Scientist: Which surface of the target, a bacterial AraC family transcriptional regulator, does this 65-residue minibinder cover?

The target sequence is: MVGEPITIARIARDLALTPRTLQRHLVKEGTGYQPLLDDVRRTTAQRLLTATDLGDAEIAFLLGFAELNSFTRAFRGWEGTTPRLWRARLLPRSA

The starting binder is: SEPLRQSQISAREGLRFVREARDAGVSPERLQELQHSVLFSLAPKLEIYERAEIAEQARAAGISQ

Backbone model:
Amino acid sequence: MVGEPITIARIARDLALTPRTLQRHLVKEGTGYQPLLDDVRRTTAQRLLTATDLGDAEIAFLLGFAELNSFTRAFRGWEGTTPRLWRARLLPRSA
Amino acid sequence: SEPLRQSQISAREGLRFVREARDAGVSPERLQELQHSVLFSLAPKLEIYERAEIAEQARAAGISQ
Repeated sequence: MVGEPITIARIARDLALTPRTLQRHLVKEGTGYQPLLDDVRRTTAQRLLTATDLGDAEIAFLLGFAELNSFTRAFRGWEGTTPRLWRARLLPRSA
Repeated sequence: SEPLRQSQISAREGLRFVREARDAGVSPERLQELQHSVLFSLAPKLEIYERAEIAEQARAAGISQ
């Protein structure tokens, strides 16, 4: 693949750490990994809704949710609205 | 614009990769690992660093686990 994906290895390289050290730090703490995962899921969901035309089920799958309903519930907890309505708020309004 | 177009391309590549792995019959545990790898590859590097720092600070302060 020409463009290298952003992985734990790439992140560790940019932080001047070995990938094993970064991964071990996050996994060893346990509770640090889950909050990180949740925050990345939240912000990535917003970015995908903004930057792509992917459907809610496709986004749910990319974020690692087992079912669409789990994603919709989580997103409603994060943002107070559904993914569909949240995306509708991003539509441009002409003055 | 170009940042939005690049995000779309990367997201569709990630989706295709994980769907192909699922269709090839990888275990549920392996599929979840791939999904998390793709998820982190889609996030901006700066956000990942910021989220890791926030999670560490929350753990150190005893806030939300």

Colleague: A largely helical one. The binder's first helix lies along target L54, F61 and L62, beside the acidic D53 and E58. Its second covers target Y33, L36, L37, V40 and T44. All the structures and binding outcomes here are computed predictions, not measurements. Each variant is compared with the parent sequence, meaning the best design so far.

Scientist: Binder G14, in the first helix, just grazes target L62. How would you characterise the impact of G14E on the bound state?

Colleague: The bound state is predicted to be greatly destabilised, and no reliable arrangement emerges. The replacement probably crowds a charged group against a hydrophobic surface.

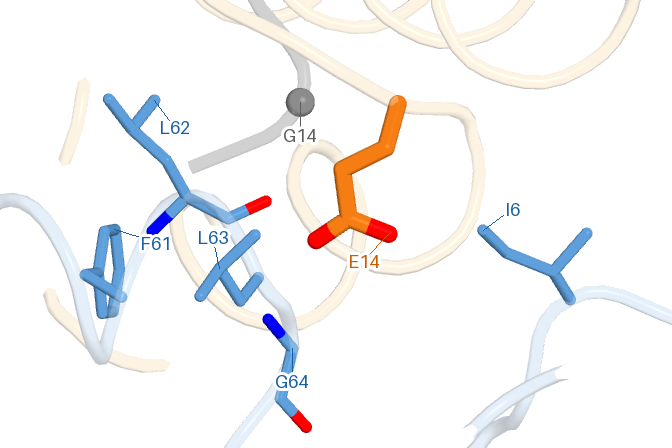
G14E is shown with target I6, F61, L62, L63 and G64, with the old side chain gray, the new one orange and target residues blue. The close-ups each come from a single predicted structure, whose polar contacts are dashed; only those that persist from model to model count as bonds in the text.

Scientist: Binder L15 rests on target E58, F61 and L62, while binder E56, in the second helix, hydrogen-bonds to target H25. True or false: the variant with L15W and E56M would outperform the parent sequence.

Colleague: False, it is predicted to underperform, and its placement is uncertain. Tryptophan may be too bulky, and methionine gives up a polar contact, but their effects cannot be separated.

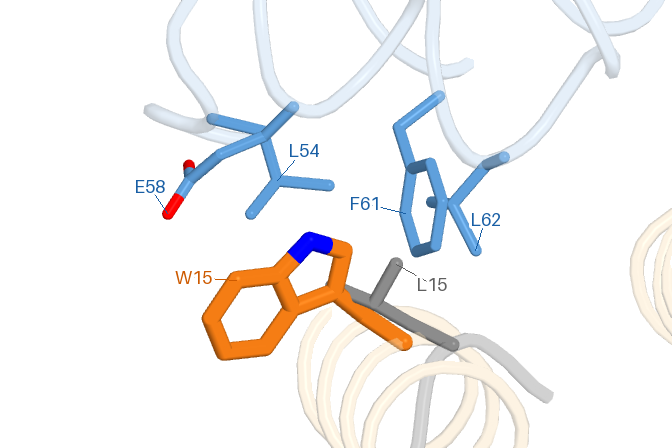
L15W is shown with target L54, E58, F61 and L62.

Scientist: Binder V18, in the first helix, touches target F61, and binder L42, in the second, touches target L62. Do V18L and L42I bring about stronger binding?

Colleague: Yes, stronger binding is predicted, and this becomes the parent sequence. Binder L18 reaches target F61 and L62, and binder I42 meets target T44 and L62. Binder E47 picks up target T43, though binder Q8 loses its hydrogen bonds to target D53. Fuller hydrophobic packing may explain the gain, which could come from either replacement.

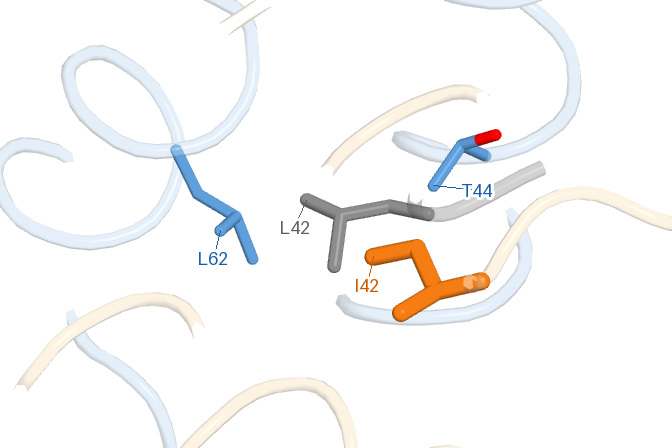
L42I is shown with target T44 and L62.

Scientist: Binder R12 forms a salt bridge with target D53 and leans on L54, and binder E56 now touches target L17. So if I introduce R12F and E56N, does binding go down?

Colleague: No, predicted binding holds about steady, and the parent sequence stays. The binder shifts, with its F12 on target L54, its N56 skimming target H25 and its K45 meeting target D14. The salt bridge seems dispensable, unless the other changes compensate.

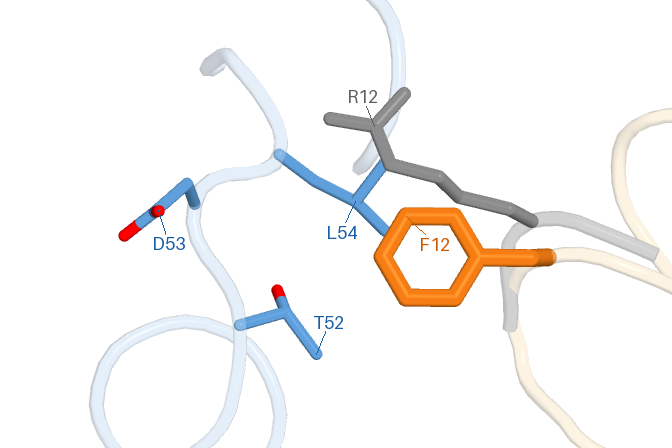
R12F is shown with target T52, D53 and L54.

Scientist: Binder E33, in the second helix, has no lasting contact with the target. Is the E33P variant worse at binding than the parent sequence?

Colleague: Yes, it is predicted to be worse. Proline makes no steady contact either. Binder L31 gains target F61, while binder E47 loses target T43. Lacking a backbone amide hydrogen, proline probably disturbs the helix.

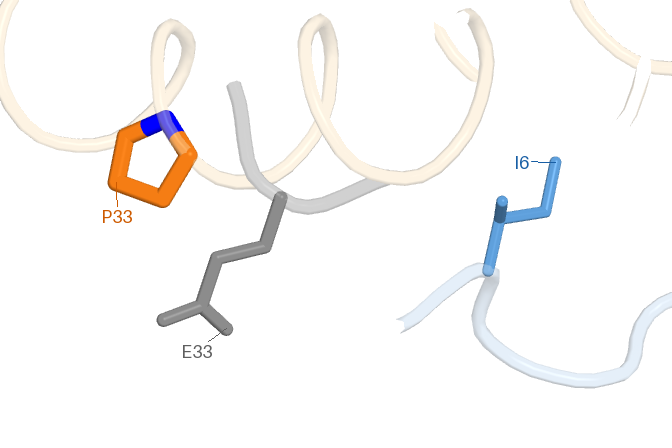
E33P is shown with target I6.

Scientist: Binder L18 sits against target F61 and L62. Explain what L18E does to binding.

Colleague: It severely impairs predicted binding, leaving no dependable pose. Valine and leucine both suit this greasy patch, whereas burying a carboxylate there is likely to be costly.

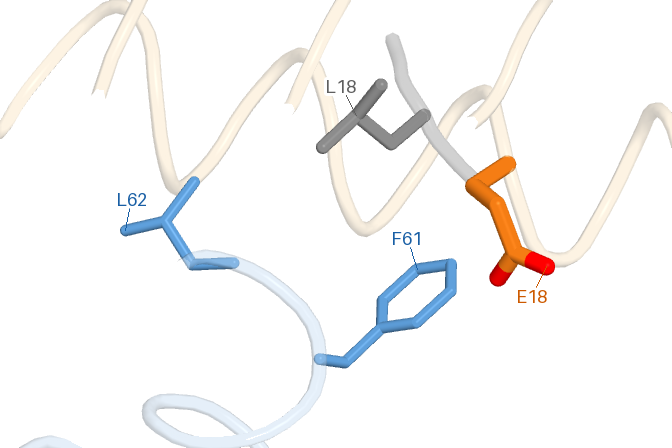
L18E is overlaid on the earlier design's pose, with target F61 and L62.

Scientist: Binder L15 contacts target E58 and F61, and binder E56 contacts target L17. How would you characterise the impact of L15M with E56R?

Colleague: The modelled bound state is strongly destabilised, with no trustworthy contacts to read. Flexible methionine may fit less snugly, or the charge reversal may hurt. This pair does not tell us which.

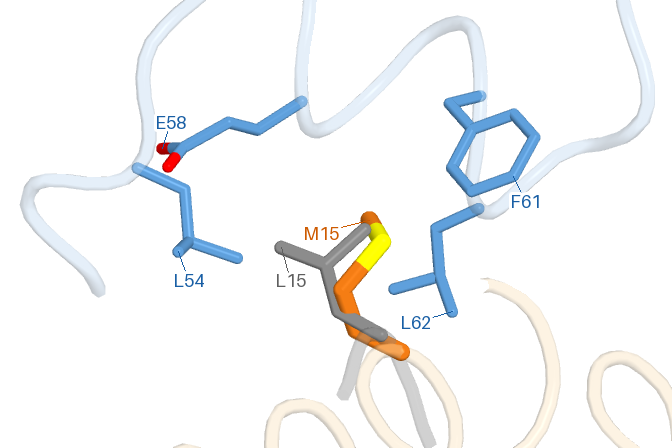
L15M is overlaid on the earlier design's pose, with target L54, E58, F61 and L62.

Scientist: Binder L4, early in the first helix, touches target A51. Binder L39, in the second, nestles among target V40, R41 and T44. True or false: L4H with L39F would outperform the parent sequence.

Colleague: False, it is expected to underperform badly, and the binder finds no convincing position. A rigid ring may not fit where L39 does, although the more polar histidine could also contribute.

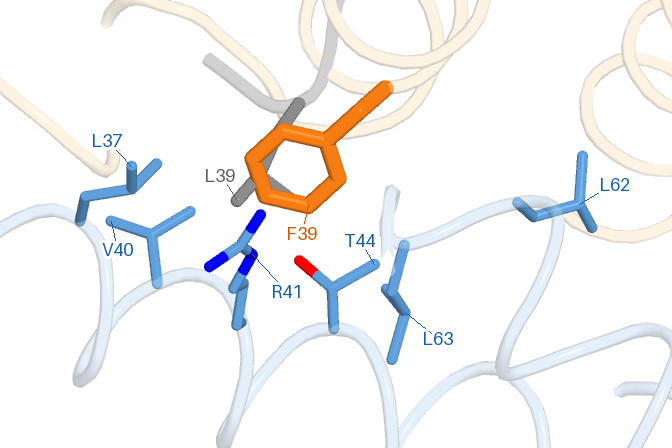
L39F is shown with target L37, V40, R41, T44, L62 and L63.

Scientist: Binder R19, in the first helix, makes a salt bridge with target E58. Does R19L bring about stronger binding?

Colleague: No, predicted binding roughly matches the parent sequence, which is kept. The leucine lies against target F61, binder L39 reaches target L63, and binder R59 forms a salt bridge with target E29. These gains may offset the lost charge pair.

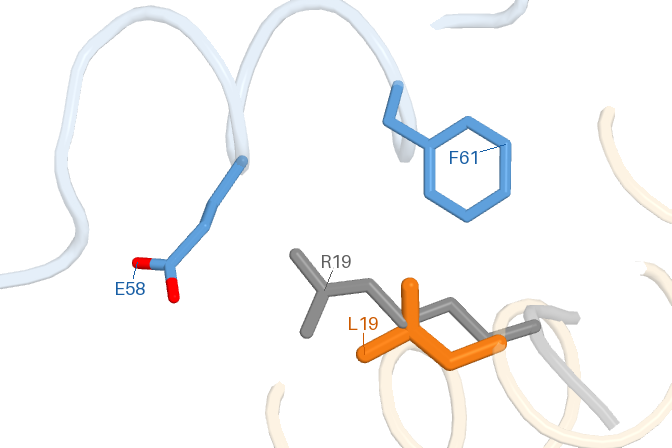
R19L is shown with target E58 and F61.

Scientist: Binder L39 contacts target V40, R41 and T44, and binder E47, further along that helix, touches target T43. So if I introduce L39S and E47D, does binding go down?

Colleague: Yes, it drops sharply in the prediction, and the pose is unresolved. Small, polar serine probably leaves hydrophobic surface uncovered, though the shorter aspartate may share the blame.

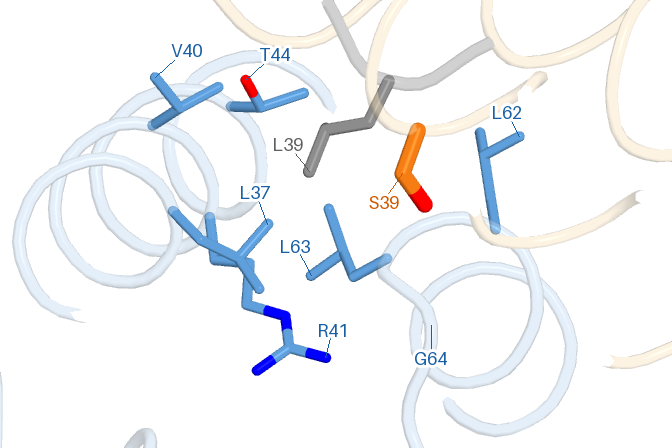
L39S is overlaid on the earlier design's pose, with target residues including V40, R41 and T44.

Scientist: Binder P44, within the second helix, rests on target T43. Is the P44G variant worse at binding than the parent sequence?

Colleague: No, it is predicted to be far better, and it becomes the parent sequence, with V18L and L42I retained. Glycine has no stable contact, but the binder repositions. Its Q8 regains hydrogen bonds to the side chain and backbone of target D53, its A11 meets target L54, and its E47 leaves target T43. Relieving proline's backbone constraint may let both helices settle better.

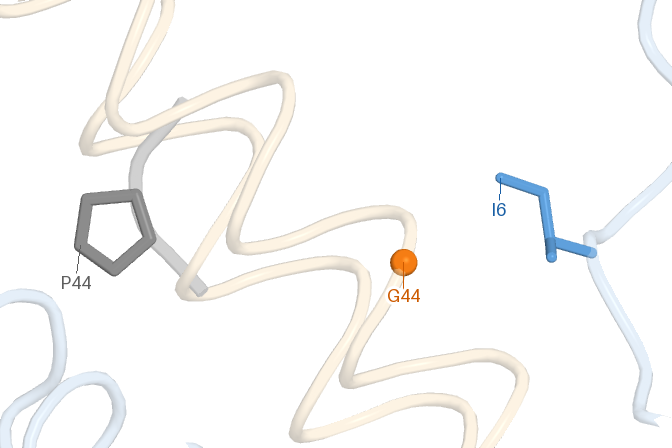
P44G is shown with target I6, with the old binder overlaid on the new pose.

Scientist: So binder G44 has no steady partner on the target. Explain what G44R does to binding.

Colleague: It greatly impairs computed binding. Arginine finds no partner either. Binder L15 gains target F61, but binder Q8 loses its hydrogen bonds to target D53, and binder A11 leaves target L54. Since both proline and arginine trail glycine, its small size or backbone freedom probably matters.

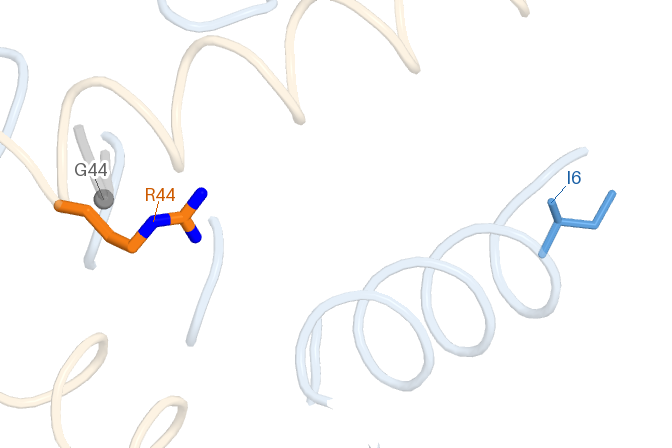
G44R is shown with target I6.

Scientist: Binder L39 now lies on target V40 and T44, and binder E47 lies against target R47. How would you characterise the impact of L39N with E47R?

Colleague: The bound state is predicted to be heavily destabilised, without a credible pose. Asparagine brings a polar amide to a mostly nonpolar site, and the new arginine may repel target R47. Either could be responsible.

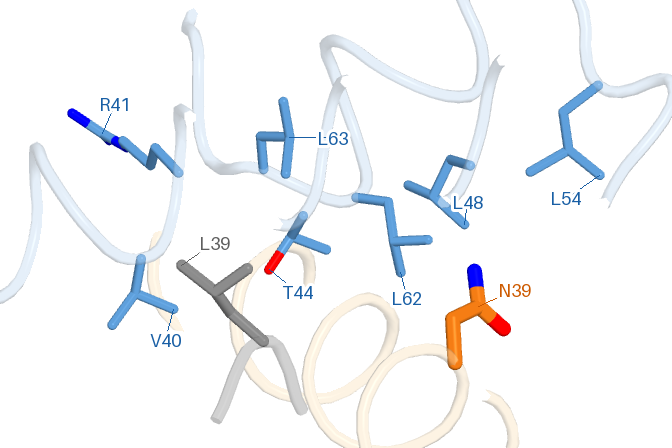
L39N is overlaid on the earlier design's pose, with target residues including V40, R41 and T44.

Scientist: Binder I42 touches target L62. True or false: the I42Y variant would outperform the parent sequence.

Colleague: False, it is predicted to underperform. Tyrosine contacts target T44 and L48, with a backbone hydrogen bond to target R47. The binder moves, bringing its F17 and V38 onto target I8, but its Q8 loses the target D53 backbone, its A11 loses target L54 and its F40 loses target I11. The large ring seems to force a less favorable seating.

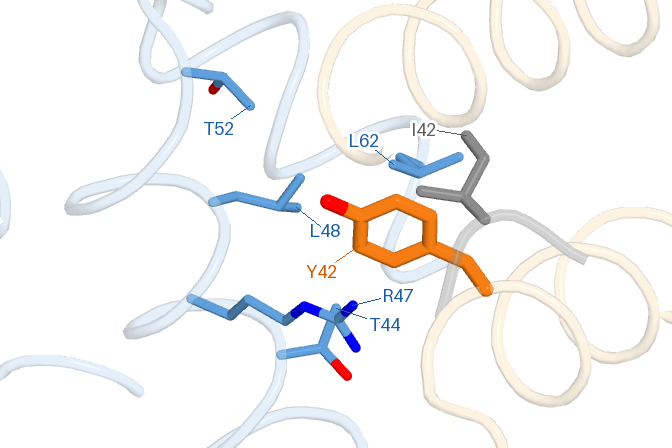
I42Y is shown with target T44, R47, L48, T52 and L62.

Scientist: Binder K45, in the second helix, now makes no persistent target contact. Does K45H bring about stronger binding?

Colleague: No, predicted binding probably weakens, though that is uncertain. Histidine also lacks a steady partner, yet the pose shifts, parting binder A11 from target L54 and binder F40 from target I11. The local contacts do not explain why.

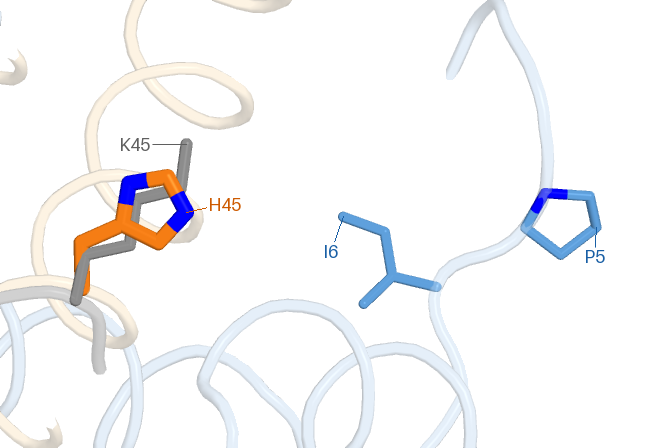
K45H is shown with target P5 and I6.

Scientist: Back to binder L39, on target V40 and T44. If I introduce L39W alone, does binding go down?

Colleague: Yes, predicted binding drops steeply. Tryptophan lies against target L37, R41 and L63 instead. In the altered pose, binder L15 gains target F61, but binder A11, F40 and L46 lose target L54, Y33 and L48, respectively. Every variant replacing this leucine fares poorly, and this one isolates the position, suggesting that size and shape matter as well as hydrophobicity.

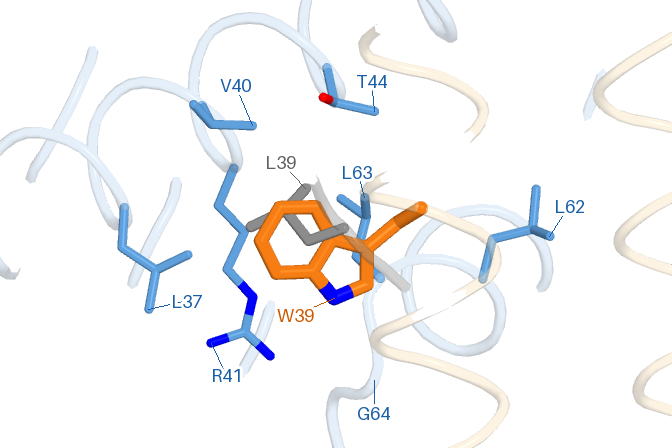
L39W is shown with target residues including L37, V40, R41, T44 and L63.

Scientist: Binder F40 is surrounded by target I11, Y33, L36, L37 and V40, and binder E47 touches target R47. Is the variant with F40Y and E47P worse at binding?

Colleague: Yes, it is predicted to be far worse. Tyrosine keeps only target V40, and proline has no regular contact. The binder slides, its F17 meeting target I8 and I11 while its Q8 leaves target T52 and D53. The hydroxyl may be unwelcome in that hydrophobic pocket, proline may distort the helix, or both.

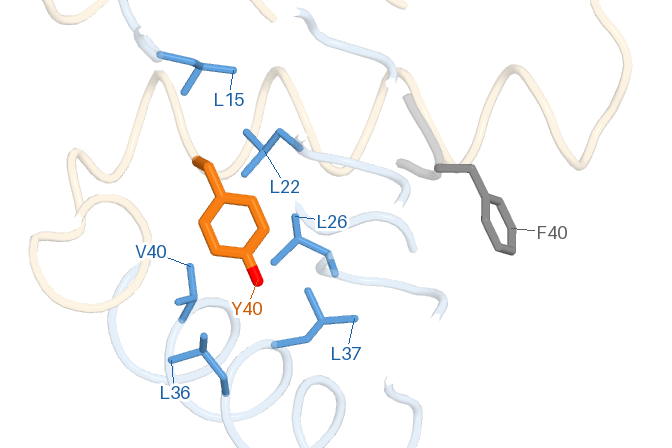
F40Y is shown with target L15, L22, L26, L36, L37 and V40, with the old binder overlaid on the new pose.

Scientist: Binder H36 hydrogen-bonds to target Y33 and touches L37, while binder S41, on the same helix, has no consistent contact. Explain what H36Q with S41I does to binding.

Colleague: The pair impairs predicted binding. Glutamine preserves histidine's contacts, and isoleucine reaches target I6, I11 and D14. However, the pose changes: binder F40 trades target I11 for L22, binder A11 leaves target L54, and binder Q8 loses the target D53 backbone. Isoleucine may compete with binder F40 for space, though neither replacement is tested alone.

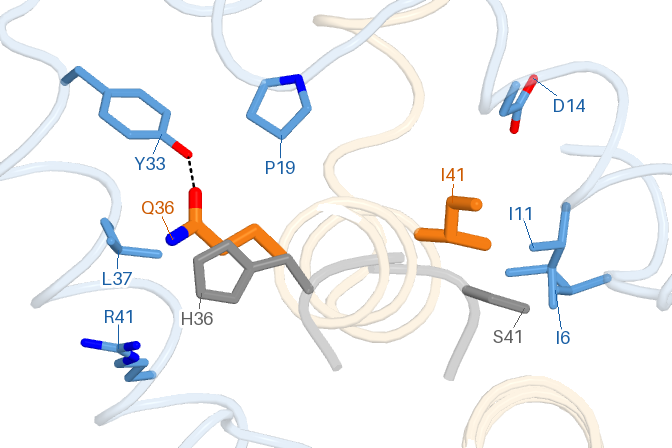
H36Q and S41I are shown with target residues including I6, I11, D14, Y33 and L37.

Scientist: Which design comes out best overall?

Colleague: The one carrying V18L, L42I and P44G. It is predicted to bind far better than the starting design, with a confidently modelled interface.

Its sequence is: SEPLRQSQISAREGLRFLREARDAGVSPERLQELQHSVLFSIAGKLEIYERAEIAEQARAAGISQ

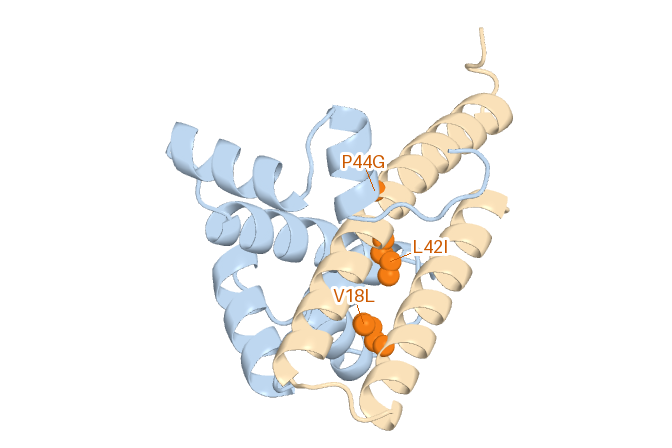
The whole final complex shows the target in pale blue and the binder in pale orange, with side chains that differ from the start as orange spheres.

Scientist: What does this target want from a binder?

Colleague: The predictions favor a closely fitted hydrophobic core. That means medium-sized aliphatic side chains at binder L15, L18 and I42 around target L62 and its neighbours, leucine at binder position 39 against target V40 and T44, and phenylalanine at binder position 40 among target I11, Y33, L36 and L37. They also favor glycine at binder position 44, apparently for the pose it permits.

Around that core, binder Q8, Q35 and H36 hydrogen-bond to target D53, the F61 backbone and Y33, respectively. Binder R12, R19 and E50 form salt bridges with target D53, E58 and R47, though variants lacking either binder arginine are predicted to bind about as well.

The predictions argue against acidic residues at binder positions 14 and 18, large rings at 39 and 42, proline at 33, and proline or arginine at 44. Polar residues at 39 and tyrosine at 40 also look unfavorable, though only paired replacements support that. Extra contacts are not expected to help when they pull the rest of the interface out of place.